Scientist: The target is benzoquinone methyltransferase from Actinomycetes.

Target sequence: MADASSFTGYDGRFDTIVDSTLFHSMPVESREGYLQSIVRAAAPGASYFVLVFDRAAIPEGPINAVTEDELRAAVSKYWIIDEIKPARLYARFPAGFAGMPALLDIREEPNGLQSIGGWLLSAHLG

Starting nanobody sequence: QVQLQESGGGLVQPGGSLRLSCAASGTDIGLIALGWYRQAPGKERELVASIDKYLIEIYAESVEGRFTISRDNVKNTLYLQMNSLKPEDTAMYYCRDQLRNSWGQGTQVTVSS

The two are predicted to dock like this:
């Protein structure tokens, strides 16, 4: 087994980058700076994956969910998009969440959790 | 400068439990999105669970119902409670500040009989 310390030191290059929940959790105006920073950290040929709530599922509130078009427009400035497809997010909301957004695409899953509609984007560096 | 330090890994039998900790410094974890990721030998690093500033939790399907992410803003520490552990949960587990793309050094979890 490789020692965890052999992966330390942050040499500034990642060959796979996963964005779970960041697009809908940051201010919209912060998205471009974030995308620029992950491109600078990415290795040649890196893959980028985004899992994010769909605007149709969460149309309002402090959660900045996206439409497919918004996601494509933001990411395509820096990445070559391979696919954007519908996805399900397995989410748990805190009890008594103040400002709870309207949730329009809730599905009961066979595993006992609820899922909410979202987007899964895959992309790579050209 | 954000620094993340994982701890709590170890060797455990199938069906057992572990609680991972990630101590953060240089940031207030209540204001950022944090996640636990794992990487098994020969596999890609994958999301296990994340929690955002609104305390919304997202889980990988493979761990839903067995793992729980949480945080303690006073201790500035992120946790992962792992129950009903399976051999396929064996991996190096990493804490990540998702906004800054900052990673800890990892803590090993090994589930074997």
């Amino acid at each position: 087994m490789a020692d965890a310390s052999s992966f330390t030191g942050y040499d500034g290059r990642f060959d796979t980058i996963v964005d779970s929940t960041l697009f809908h959790s940051m201010p919209v105006e912060s998205r471009e700076g974030y995308l620029q920073s992950i491109v600078r950290a990415a290795a040649p040929g890196a893959s980028y994956f985004v899992l994010v709530f769909d605007r149709a599922a969460i149309p309002e509130g402090p959660i900045n969910a996206v439409t497919e078009d918004e996601l494509r427009a933001a990411v395509s400035k820096y990445w070559i998009i391979d696919e954007i497809k519908p996805a399900r997010l397995y989410a748990r909301f805190p009890a008594g969440f103040a400002g709870m957004p309207a949730l329009l695409d809730i599905r009961e899953e066979p595993n006992g959790l609820q899922s909410i509609g979202g987007w899964l984007l895959s992309a790579h560096l050209g | 400068q954000v620094q993340l330090q994982e701890s709590g890994g170890g060797l455990v039998q199938p069906g057992g439990s572990l609680r991972l900790s990630c101590a953060a410094s240089g940031t207030d974890i209540g204001l950022i999105a944090l996640g636990w990721y794992r990487q098994a030998p020969g596999k890609e690093r994958e999301l296990v669970a994340s929690i955002d500033k609104y305390l919304i939790e997202i889980y990988a399907e493979s761990v839903e119902g067995r793992f729980t992410i949480s945080r303690d803003n006073v201790k500035n520490t992120l946790y992962l409670q792992m129950n009903s552990l399976k051999p396929e949960d064996t991996a190096m587990y990493y804490c990540r500040d998702q906004l800054r793309n900052s990673w800890g050094q990892g803590t090993q979890v090994t589930v074997s009989s």

Colleague: All structures and outcomes here are computed predictions, untested by experiment.

Scientist: The first candidate carries S50T, I58T and N101G. Binder Ile58 rests against target Thr21, Phe53, Leu89 and Ala91, while Ser50 and Asn101 only graze the target. What is the predicted effect?

Colleague: Impaired binding. Thr50 hydrogen-bonds to target Thr21, but Thr58 hardly reaches its neighbours, and the binder shifts, losing contacts with target Val18 and Ser20. Threonine may be too small and polar for that largely hydrophobic patch.

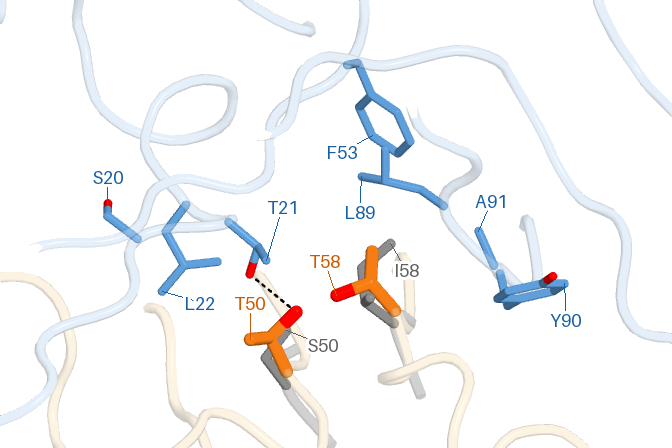
I58T and S50T near target Thr21, Phe53 and Leu89, with old side chains gray, new ones orange and target residues blue. In every panel, a dashed line is a polar contact in that particular model; the text follows the consensus of the predictions, so the two can differ.

Scientist: Next come A33V, K53Q and S102G. The old residues brush target Leu22, Ser25 and Tyr10, respectively. Is predicted binding worse than the starting design's?

Colleague: No, it is better, and this becomes the incumbent. Val33 packs against target Leu22, and Gln53 meets target Met1 and hydrogen-bonds to the Ser25 backbone. Gly102 makes no lasting contact. The additions plausibly outweigh binder Trp103 leaving target Phe14.

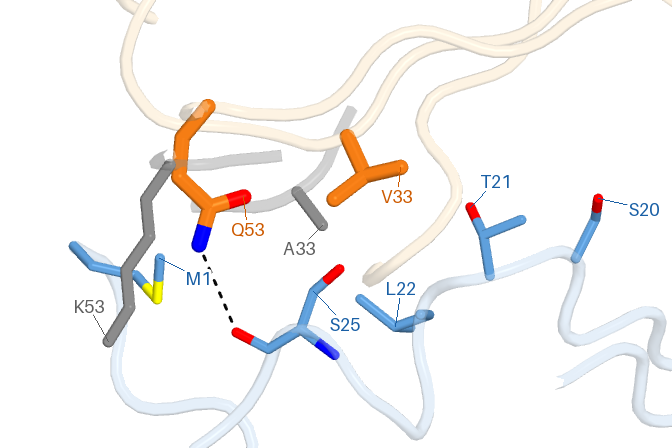
A33V and K53Q beside target Met1, Leu22 and Ser25.

Scientist: Consider G30I, Q53I and Q98E. Gly30 has no regular partner, while Gln53 and Gln98 bond to the target backbone at Ser25 and Ser20. Which should bind more tightly, candidate or incumbent?

Colleague: The incumbent is predicted to. Glu98 hydrogen-bonds to target Ser20 and touches Leu22, but neither new isoleucine finds a steady contact. Losing Gln53's hydrogen bond, which a hydrocarbon side chain cannot make, may contribute.

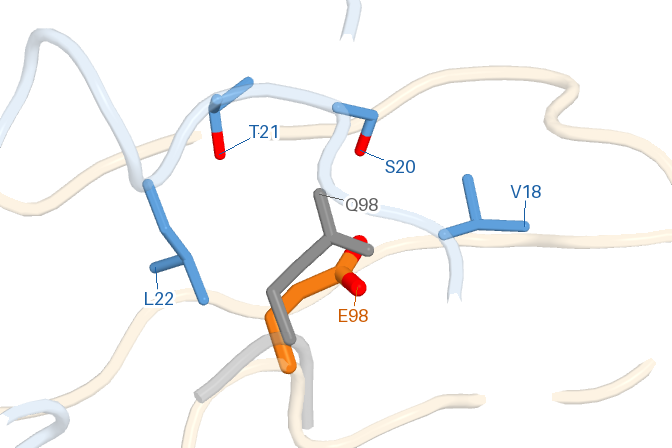
Q98E among target Val18, Ser20, Thr21 and Leu22.

Scientist: E57Y and Q98A replace Glu57, which has a backbone hydrogen bond and a salt bridge with target Arg92, and Gln98, bonded to target Ser20. Gain, loss or neutral?

Colleague: A large predicted loss, with no reliable placement of the binder. Tyrosine cannot keep the salt bridge, and alanine's side chain cannot hydrogen-bond, so either could be responsible.

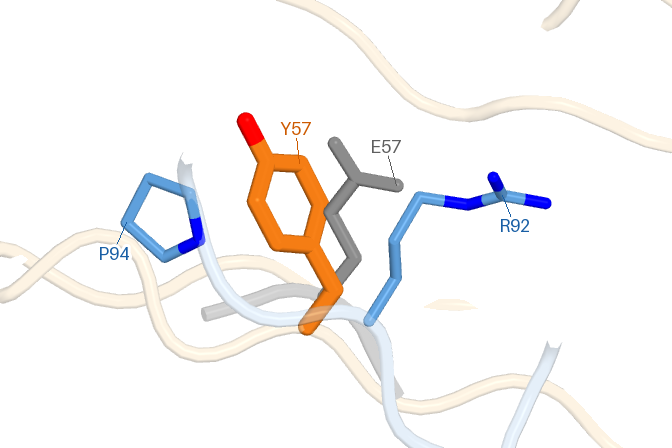
E57Y laid onto the earlier pose, near target Arg92 and Pro94.

Scientist: How do V33I, S50F and D52R fare? In the incumbent, Val33 contacts target Leu22, Ser50 hydrogen-bonds to target Thr21, and Asp52 skims target Ser25.

Colleague: Predicted binding is severely impaired, and no dependable pose emerges. All three side chains grow, so crowding is plausible, and phenylalanine also removes a hydrogen-bonding hydroxyl.

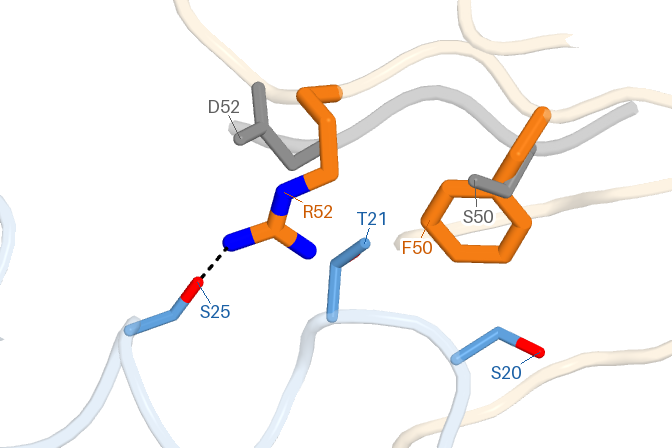
D52R and S50F near target Ser20, Thr21 and Ser25.

Scientist: Take Y54V and I56V. Tyr54 lies against target Pro62 and Phe97, and Ile56 against target Ile63, Phe93 and Phe97. Is this worse than the incumbent?

Colleague: Yes, predicted binding is worse. Val54 keeps only target Phe97, while Val56 trades target Ile63 for Phe53. Binder Gln53 also loses its bond to target Ser25. The smaller side chains probably cover this hydrophobic surface less fully.

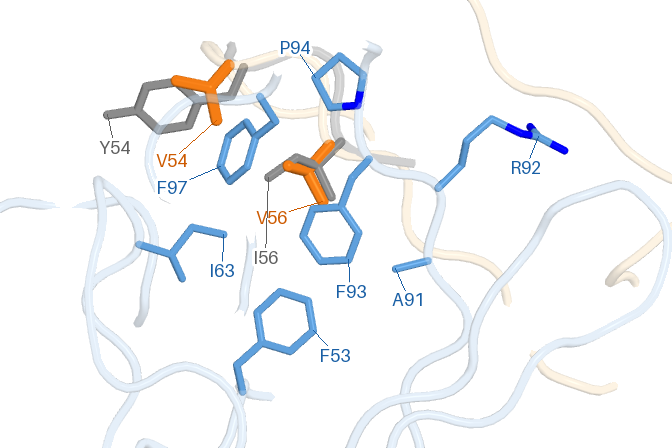
I56V and Y54V with target Phe53, Ile63, Phe93 and Phe97.

Scientist: Y54M, I56V and Y59R alter those same packing residues plus Tyr59, whose backbone pairs with that of target Tyr90. Does the candidate or the incumbent bind more tightly?

Colleague: The incumbent, by a wide predicted margin. The candidate's placement is uncertain, so contacts cannot explain it. Arginine can still form backbone bonds, but exchanging two aromatic rings for flexible chains might unsettle this binder segment.

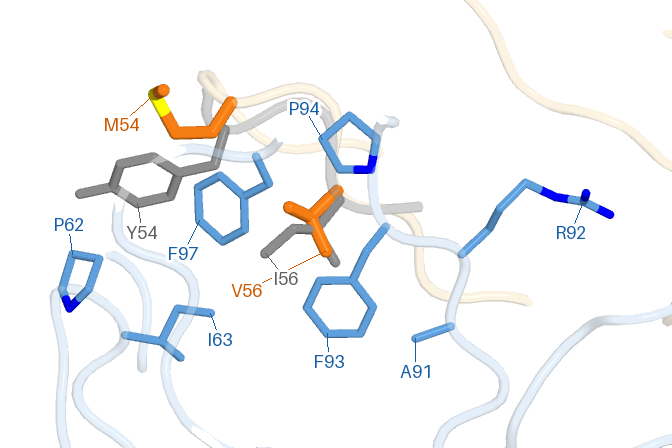
Y54M and I56V laid onto the earlier pose, near target Pro62, Ile63, Phe93 and Phe97.

Scientist: Now Y59P, L99Q and N101L. Tyr59 pairs with target Tyr90, Leu99 touches target Ala4 and Leu22, and Asn101 sits against target Phe14. How would you label this?

Colleague: A large predicted loss, without a trustworthy pose. Proline lacks a backbone amide hydrogen and suits strands poorly, so it may break the pairing, although its effect is not isolated.

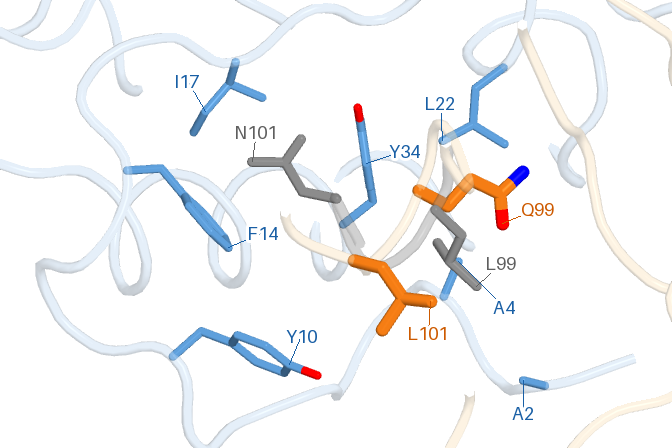
L99Q and N101L laid onto the earlier pose, near target Ala4, Phe14 and Leu22.

Scientist: What happens with L31F and Q98Y? Leu31 just reaches target Met1, and Gln98 bonds to the target's Ser20 backbone.

Colleague: Modelled binding is impaired. Phe31 remains peripheral, Tyr98 only grazes target Ser20 and Thr21, and binder Ile58 loses target Ala91. The bulky ring at 98 seems poorly shaped to keep the hydrogen bond.

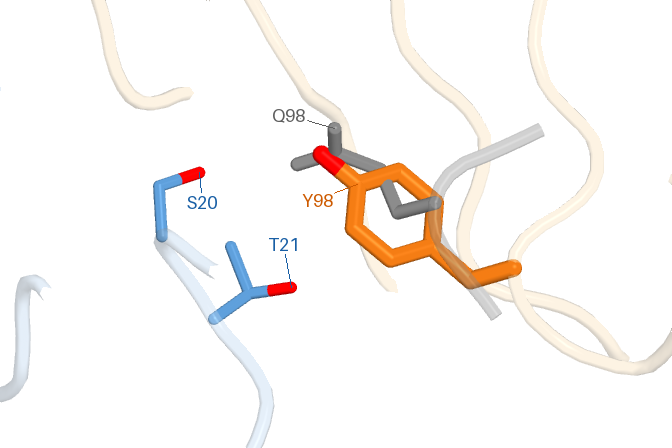
Q98Y beside target Ser20 and Thr21.

Scientist: E57L, I58M and Q98N change the binder's partners for target Arg92, the patch around target Phe53, and target Ser20, respectively. Is this candidate worse?

Colleague: Yes, it is predicted to be far worse, with no credible binding arrangement. Leucine cannot form the salt bridge, methionine changes the packing shape, and asparagine has less reach. Any of these could matter.

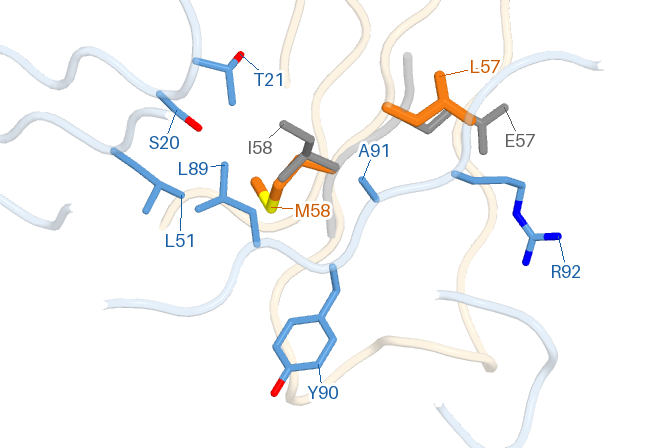
I58M and E57L laid onto the earlier pose, near target Thr21, Leu89, Ala91 and Arg92.

Scientist: Compare Y54Q, I56E and Y59H with the incumbent, where Tyr54 and Ile56 share target Phe97 and Tyr59 pairs with target Tyr90. Which binds more tightly?

Colleague: The predictions strongly favor the incumbent and leave the candidate's position unresolved. An amide and a carboxylate are costly to bury against hydrophobic residues, which is a likely contributor.

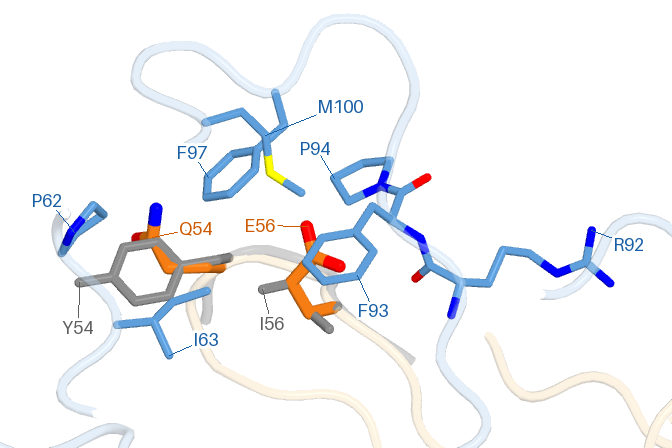
Y54Q and I56E laid onto the earlier pose, near target Pro62, Ile63, Phe93 and Phe97.

Scientist: Next are L55Y, E57P and N101K. The old residues contact target Pro94, Arg92 and Phe14, respectively. Is that a gain, a loss or neutral?

Colleague: A large loss in computed binding, and the pose is too uncertain to read. Pro57 removes both the negative charge and the backbone amide hydrogen, so I suspect disrupted pairing with target Arg92.

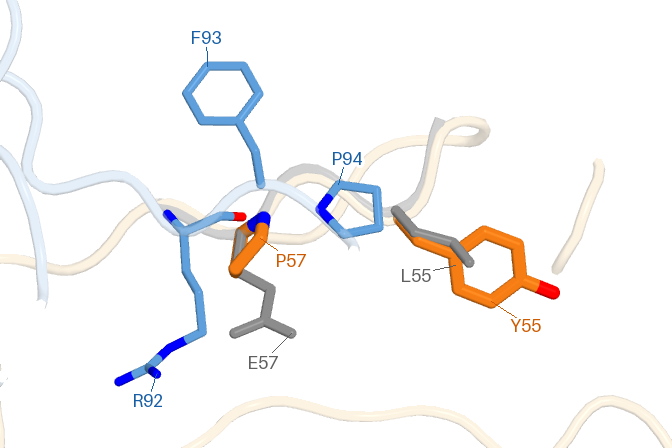
E57P and L55Y laid onto the earlier pose, near target Arg92, Phe93 and Pro94.

Scientist: Characterise D52N with L99Q. Asp52 lightly touches target Ser25, while Leu99 leans on target Ala4 and Leu22.

Colleague: Predicted binding improves, and both mutations carry forward. Asn52 hydrogen-bonds to target Ser25, Gln99 retains target Leu22, and the pose shifts, bringing binder Tyr54 against target Ile63. A neutral amide may suit the serine better, though the mutations are not separated. L99Q also appears in the candidate containing Y59P, so sharing in a loss need not rule a mutation out.

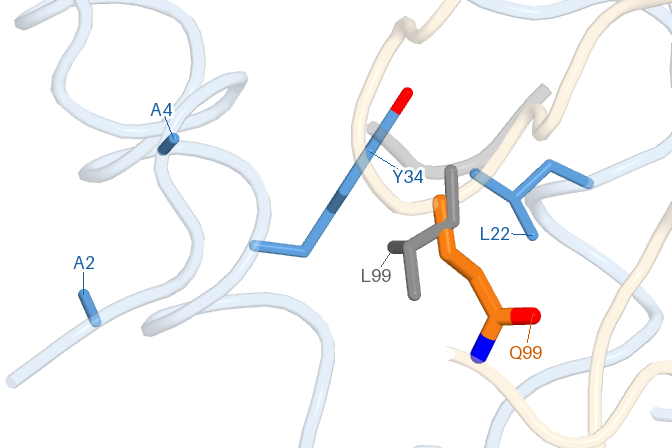
L99Q near target Ala2, Ala4, Leu22 and Tyr34.

Scientist: Then I29D, R96L and Q98E. Ile29 has no lasting contact, while Arg96 and Gln98 bond to the target backbone at Val18 and Ser20. Is this worse than the new incumbent?

Colleague: No, it is predicted to bind better and takes over. Leu96 only brushes target Val18, and Asp29 stays free. Glu98 keeps the backbone bond and packs against target Ser20 and Leu22, despite the like charge of target Asp19 nearby. The binder shifts, so its Ile32 meets target Leu22 and Ser25, and its Tyr37 hydrogen-bonds to target Ser20. Since Q98E also features in an earlier loss, the benefit may lie in this overall reseating.

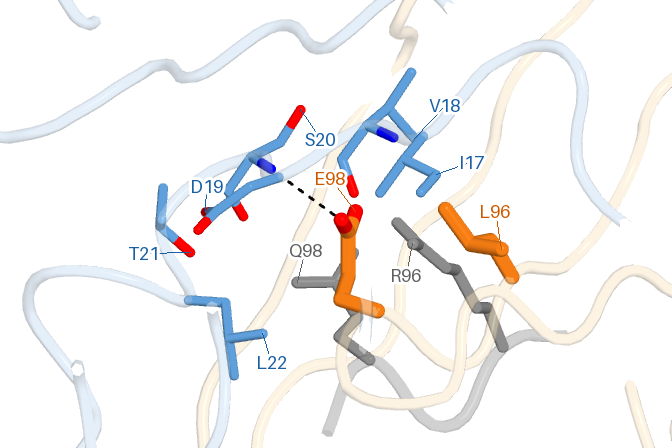
Q98E and R96L near target Val18, Asp19, Ser20 and Leu22.

Scientist: E98K and Q99E replace that Glu98 near target Asp19, and Gln99, which now bonds to the target's Ala4 backbone and touches its Leu22. Which binds more tightly, candidate or incumbent?

Colleague: The incumbent is expected to, by far. Lys98 hydrogen-bonds to target Ser20 and Thr21 and touches Leu22, but Glu99 has no stable contact. The pose moves, undoing the contacts just gained by binder Ile32 and Tyr37. Those losses apparently outweigh any relief of charge repulsion.

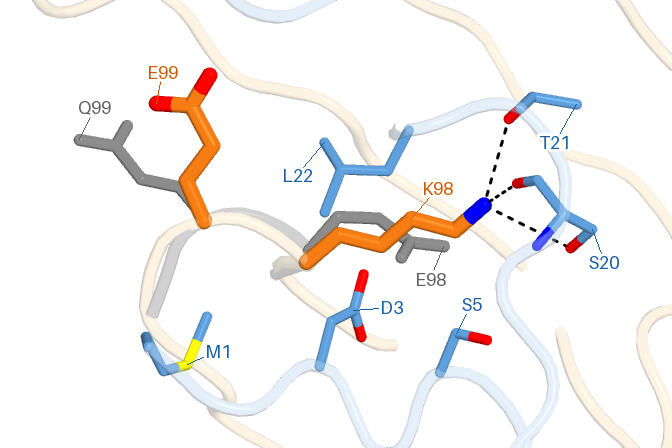
E98K and Q99E near target Ser20, Thr21 and Leu22, with the old binder laid onto the new pose.

Scientist: Consider E98K, Q99L and R100H. Glu98 and Gln99 hold target Ser20, Leu22 and Ala4, and Arg100 skims target Phe7 and Phe14. Gain, loss or neutral?

Colleague: A large predicted loss. Lys98 again bonds to target Ser20 and Thr21, but neither Leu99 nor His100 engages steadily, and the shifted binder loses the same Ile32 and Tyr37 contacts. Both lysine candidates share this pattern, which casts suspicion on E98K, but both also remove Gln99.

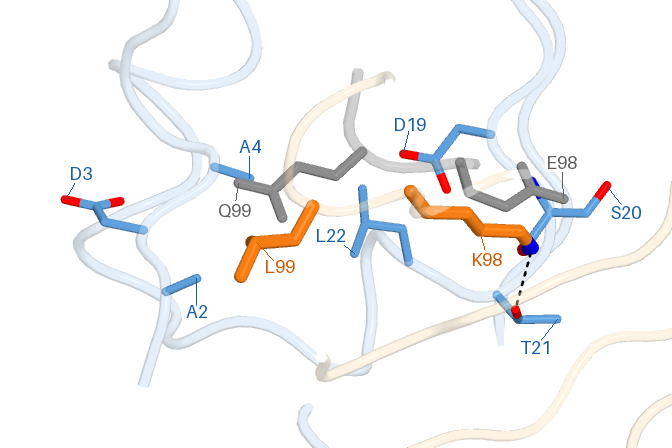
E98K and Q99L near target Ala4, Asp19, Ser20, Thr21 and Leu22.

Scientist: Which design is best overall?

Colleague: The one carrying I29D, A33V, D52N, K53Q, R96L, Q98E, L99Q and S102G. It is predicted to bind far better than the start, with a confidently modelled interface.

Final sequence: QVQLQESGGGLVQPGGSLRLSCAASGTDDGLIVLGWYRQAPGKERELVASINQYLIEIYAESVEGRFTISRDNVKNTLYLQMNSLKPEDTAMYYCLDEQRNGWGQGTQVTVSS

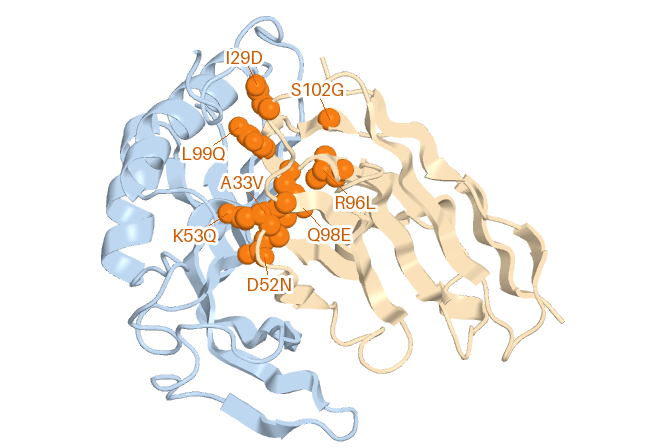
The whole final complex, with the target pale blue, the binder pale orange and side chains that differ from the start as orange spheres.

Scientist: What does this target want from a binder?

Colleague: The predictions favor ample hydrophobic side chains at binder positions 54, 56 and 58: tyrosine and isoleucine over target Ile63 and Phe97, and isoleucine against target Phe53 and Leu89. Alongside them, binder Glu57 and Tyr59 pair with the target strand at Arg92 and Tyr90, with glutamate adding a salt bridge.

Around target Ser20 to Ser25, they favor compact hydrogen-bonding residues at binder positions 50 and 52, glutamine at 53, and binder Ile32 and Val33 against target Leu22. Binder Glu98 and Gln99, in the company of Leu96, reach the target backbone.

They disfavor candidates with proline at binder positions 57 or 59, no negative charge at 57, smaller or polar replacements at 54, 56 and 58, bulk at 50 and 52, or lysine at 98 with Gln99 replaced. These mutations all come in combinations, so each individual preference remains an inference.